Client: The target is olivetolic acid cyclase from Cannabis sativa: MAVKHLIILKFKDEITEAQKEEFFKTYVNLVNIIPAMKDVYWGKDVTQKNKEEGYTHIVEVTFESVETIQDYIIHPAHVGFGDVYRSFWEKLLIFDYTPRK

The starting nanobody, numbered sequentially along its chain, is: QVQLVEYGGGSVQAGGYLRLSCVASGSVSSILYNGWYRQAPGKERELVASISSSGSTYYADSVKGRFTISRDNAKNTVYLQMNSLKPEDTAVYYCAANVAGSTDGLYWGQGTQVTVSS

Where does it sit?

Consultant: On a mostly helical surface. Its CDR3 lies along target residues Lys25 to Ile33, while CDR1 and CDR2 mainly meet target His75 to Val84. All structures and binding effects here are computed, not measured.

Client: Judge the S50L variant: does predicted binding drop?

Consultant: Yes, it drops sharply. Binder Ser50, in CDR2, rests against target Pro76. With leucine, no reliable pose emerges, perhaps because there is little room for a larger side chain.

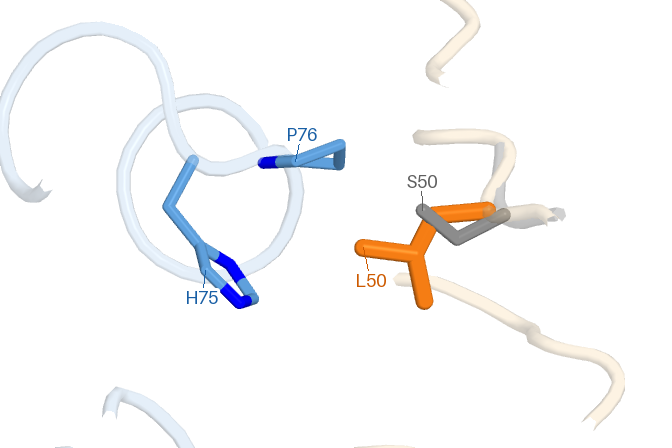
S50L overlaid on the earlier pose near target His75 and Pro76, with the old side chain gray, the new one orange and target residues blue. These views use one predicted model apiece and draw its polar contacts as dashes; the discussion ignores those that don't recur across predictions.

Client: True or false: Y33T with S50P strengthens binding.

Consultant: False; predicted binding gets far weaker. Binder Tyr33, in CDR1, covers target Ile33, His75, Pro76 and Ala77. Threonine has less reach, and proline may distort CDR2. Either could explain why the complex becomes uncertain.

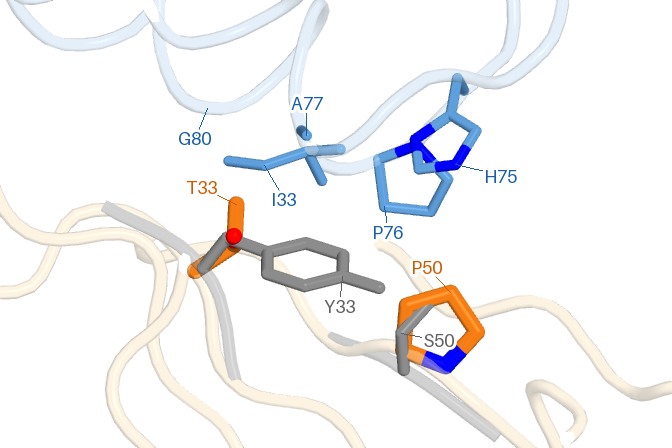
Y33T and S50P overlaid on the earlier pose near target Ile33, His75, Pro76 and Ala77.

Client: Is the L32E plus Y58I variant predicted to bind more strongly?

Consultant: No, it appears to bind much more weakly. Binder Leu32 touches target Val84, and binder Tyr58 touches target Pro76. Adding charge at one nonpolar contact and removing a ring from the other leaves no dependable pose.

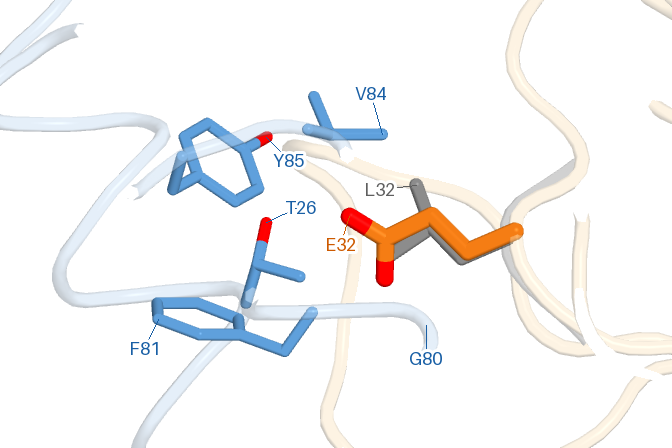
L32E overlaid on the earlier pose near target Gly80, Phe81 and Val84.

Client: Judge S56W: does predicted binding drop?

Consultant: Yes, steeply. Binder Ser56, in CDR2, only grazes target Val79. Tryptophan yields no convincing arrangement, a result that such a faint contact doesn't explain.

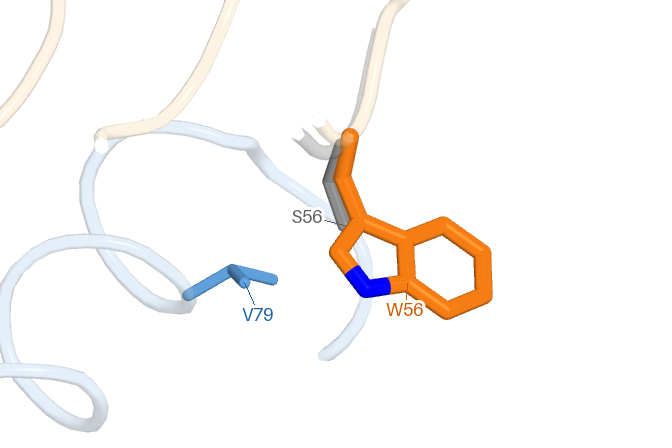
S56W overlaid on the earlier pose beside target Val79.

Client: True or false: S102H with G105Q strengthens binding.

Consultant: False; modelled binding is far weaker. Both original CDR3 residues hydrogen-bond to target Asn29 through their backbones. The variant cannot be placed reliably, possibly because larger side chains disturb the loop's shape.

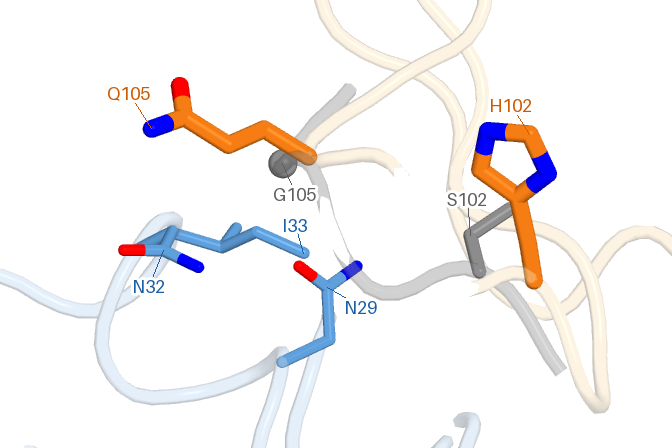
S102H and G105Q near target Asn29, Asn32 and Ile33.

Client: Is D104P predicted to bind more strongly?

Consultant: No, it appears to bind more weakly. Binder Asp104 makes a backbone hydrogen bond to target Asn29, whereas proline, which has no amide hydrogen, just brushes target Asn29 and Asn32. Binder Ser102 loses its bond to that Asn29 too, and new contacts elsewhere apparently don't compensate.

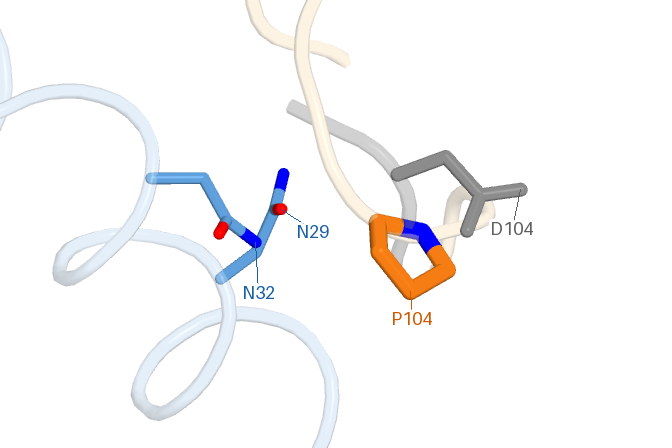
D104P beside target Asn29 and Asn32.

Client: Judge L106D: does predicted binding drop?

Consultant: Yes, by a lot. Binder Leu106, in CDR3, lies against target Ile33. With aspartate, the nanobody docks differently, forming a salt bridge to target Lys12. The original placement probably depends on that hydrophobic pairing.

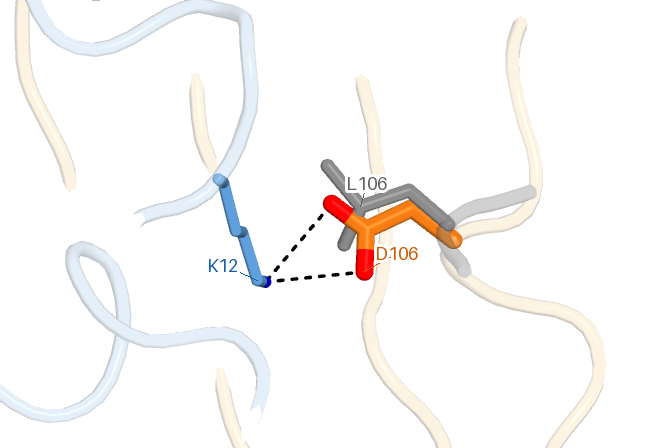
L106D near target Lys12, with the old binder overlaid on the new pose.

Client: True or false: S53I with G105R strengthens binding.

Consultant: False; computed binding gets much weaker. Binder Ser53 hydrogen-bonds to target Asp83, while isoleucine can only lean on it. Binder Arg105 keeps the backbone bond to target Asn29, but binder Ser102 loses its own. Either substitution could be responsible.

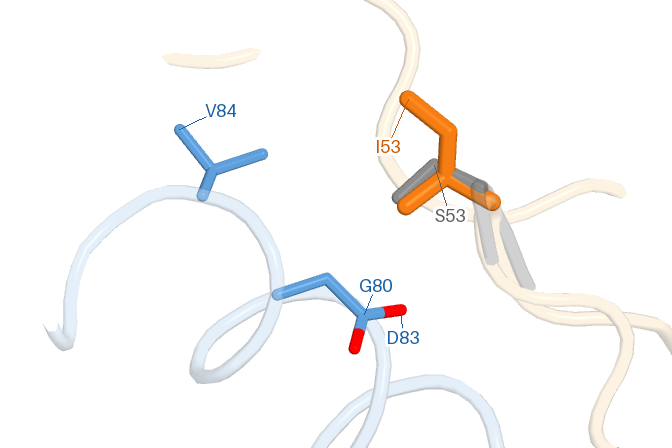
S53I near target Gly80, Asp83 and Val84.

Client: Is S52E with T103S predicted to bind more strongly?

Consultant: No, it appears weaker. Binder Ser52 has only glancing contacts. Glutamate reaches target Val79 and Gly80 but brings negative charge close to target Asp83, a likely repulsion. At binder position 103, serine retains the backbone bond to target Asn32 but loses threonine's packing against target Lys25.

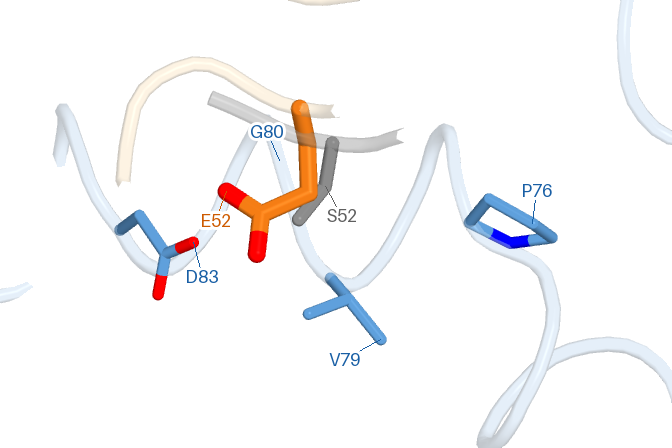
S52E near target Pro76, Val79, Gly80 and Asp83.

Client: Judge S54D with G105Q: does predicted binding drop?

Consultant: Yes, heavily. Binder Ser54 bonds to target Asp83 through both backbone and side chain; aspartate, possibly repelled, makes no lasting contact. The pose changes, and binder Gln105 lands on target Trp89, away from its old partner Asn29. The starting design remains the incumbent.

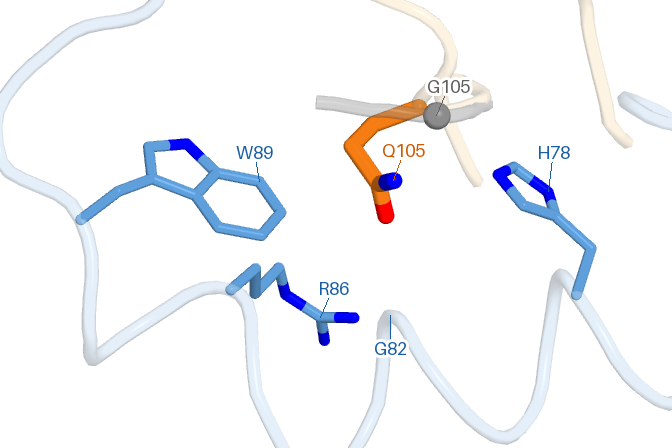
G105Q near target Arg86 and Trp89, with the old binder overlaid on the new pose.

Client: True or false: L32I strengthens binding.

Consultant: True, predicted binding improves. Binder Ile32 keeps leucine's contact with target Val84 and adds target Gly80, suggesting that its branching fits this helix better. Binder Leu47 also meets target Pro76, and binder Ala100 meets target Glu22. Some contacts disappear, including the bonds from binder Ser53 and the Ser54 backbone to target Asp83. This variant becomes the incumbent.

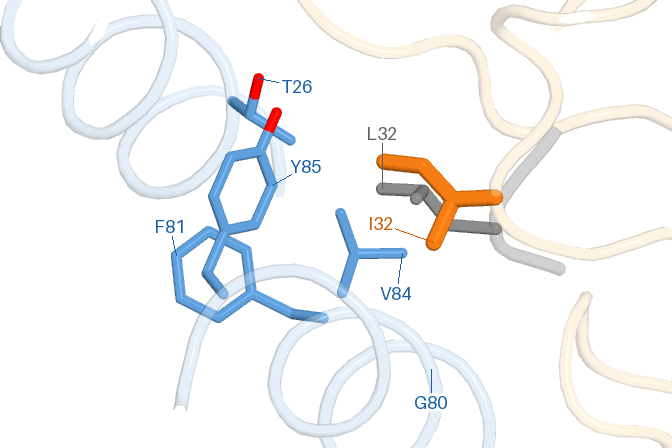
L32I near target Gly80, Phe81 and Val84.

Client: Is I32H predicted to bind more strongly?

Consultant: No, it appears far weaker than the incumbent. Histidine still touches target Gly80 and Val84. Those bonds to target Asp83 return, though binder Ser52 loses one. The contacts don't settle the cause, but a polar ring may suit this nonpolar patch poorly.

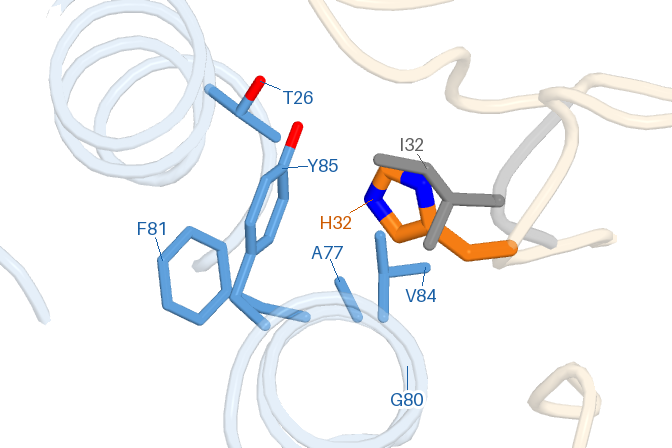
I32H near target Gly80, Phe81 and Val84.

Client: Judge N98F: does predicted binding drop?

Consultant: No, it climbs. Binder Asn98, in CDR3, touches only target Ile33. Phenylalanine spans target Thr26, Leu30, Ile33 and Ala77, plausibly filling a hydrophobic hollow between the helices. Binder Ser102 gains a side-chain bond to target Asn29, while binder Ala100 leaves target Glu22. The incumbent now carries L32I and N98F.

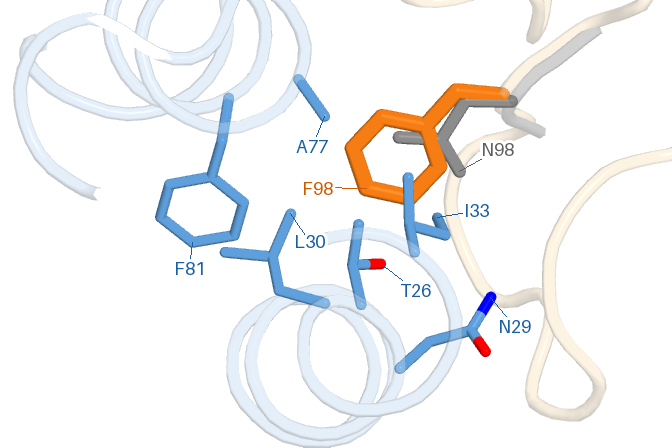
N98F among target Thr26, Leu30, Ile33 and Ala77.

Client: True or false: Y33K with S102Q strengthens binding.

Consultant: False; predicted binding falls a long way. Binder Tyr33 sits on target Pro76 and Ala77, and binder Ser102 bonds to target Asn29. The variant has no trustworthy pose. Lysine may fit the nonpolar surface badly, or glutamine may be too long for serine's role.

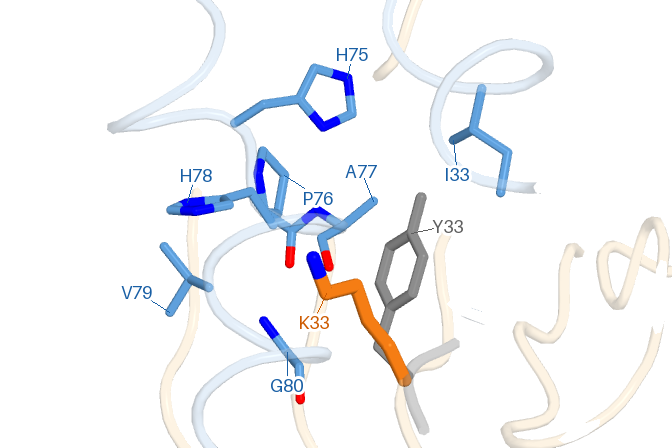
Y33K overlaid on the earlier pose near target Ile33, Pro76 and Ala77.

Client: Is I32M with Y33P predicted to bind more strongly?

Consultant: No, it appears much weaker. The binder shifts, and neither new residue stays in contact, giving up target Gly80, Val84, Pro76 and Ala77 at these positions. Proline may reshape CDR1, though methionine's share is unknown.

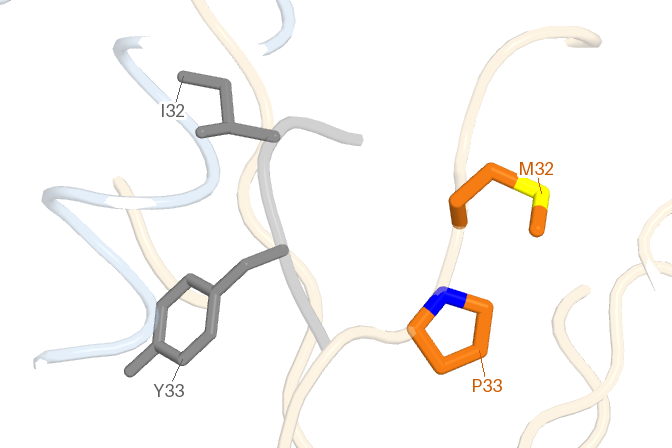
I32M and Y33P, with the old binder overlaid on the new pose and no target residue near enough to draw.

Client: Judge N34T with S56K: does predicted binding drop?

Consultant: No, it rises. Binder position 34 has no stable target contact before or after. Binder Ser56 only skims target Asp83, whereas lysine packs against it and forms a salt bridge. That may outweigh the nearby positive charge of target Arg86 and the lost bond from binder Ser52 to target Asp83, but neither substitution is tested alone. Both join the incumbent.

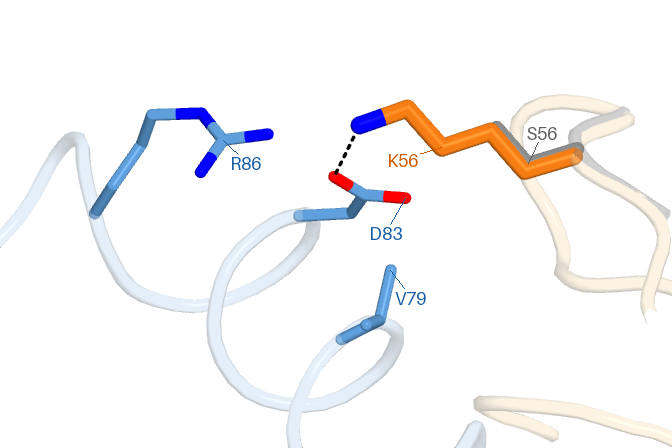
S56K near target Val79, Asp83 and Arg86.

Client: Which design comes out best overall?

Consultant: The one combining L32I, N34T, S56K and N98F. It is predicted to bind far better than the start, with a confidently modelled interface: QVQLVEYGGGSVQAGGYLRLSCVASGSVSSIIYTGWYRQAPGKERELVASISSSGKTYYADSVKGRFTISRDNAKNTVYLQMNSLKPEDTAVYYCAAFVAGSTDGLYWGQGTQVTVSS

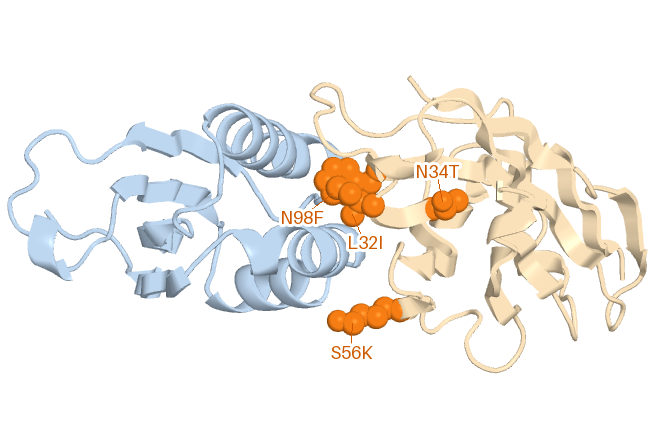
The final complex, with the target pale blue, the binder pale orange and side chains that differ from the start as orange spheres.

Client: What does this target want from a binder?

Consultant: The predictions favor hydrophobic packing bordered by polar contacts. Binder position 98 suits an aromatic ring reaching target Thr26, Leu30, Ile33 and Ala77. Binder position 32 prefers isoleucine against target Gly80 and Val84, and position 106 a nonpolar side chain against target Ile33. Binder Tyr33, Leu47 and Tyr58 cover target Pro76, with small Ser50 best left alone.

Target Asp83 appears to welcome a hydrogen-bond donor at binder position 54 and a positive charge at 56. Binder residues 101 to 105 should keep their backbone bonds to target Thr26, Asn29 and Asn32.

The predictions argue against histidine at binder position 32, leucine at 50, tryptophan at 56, proline at 104 and aspartate at 106. On weaker evidence, from paired substitutions, they also discourage replacing binder Tyr33, enlarging binder Ser102 or Gly105, and putting acidic side chains near target Asp83.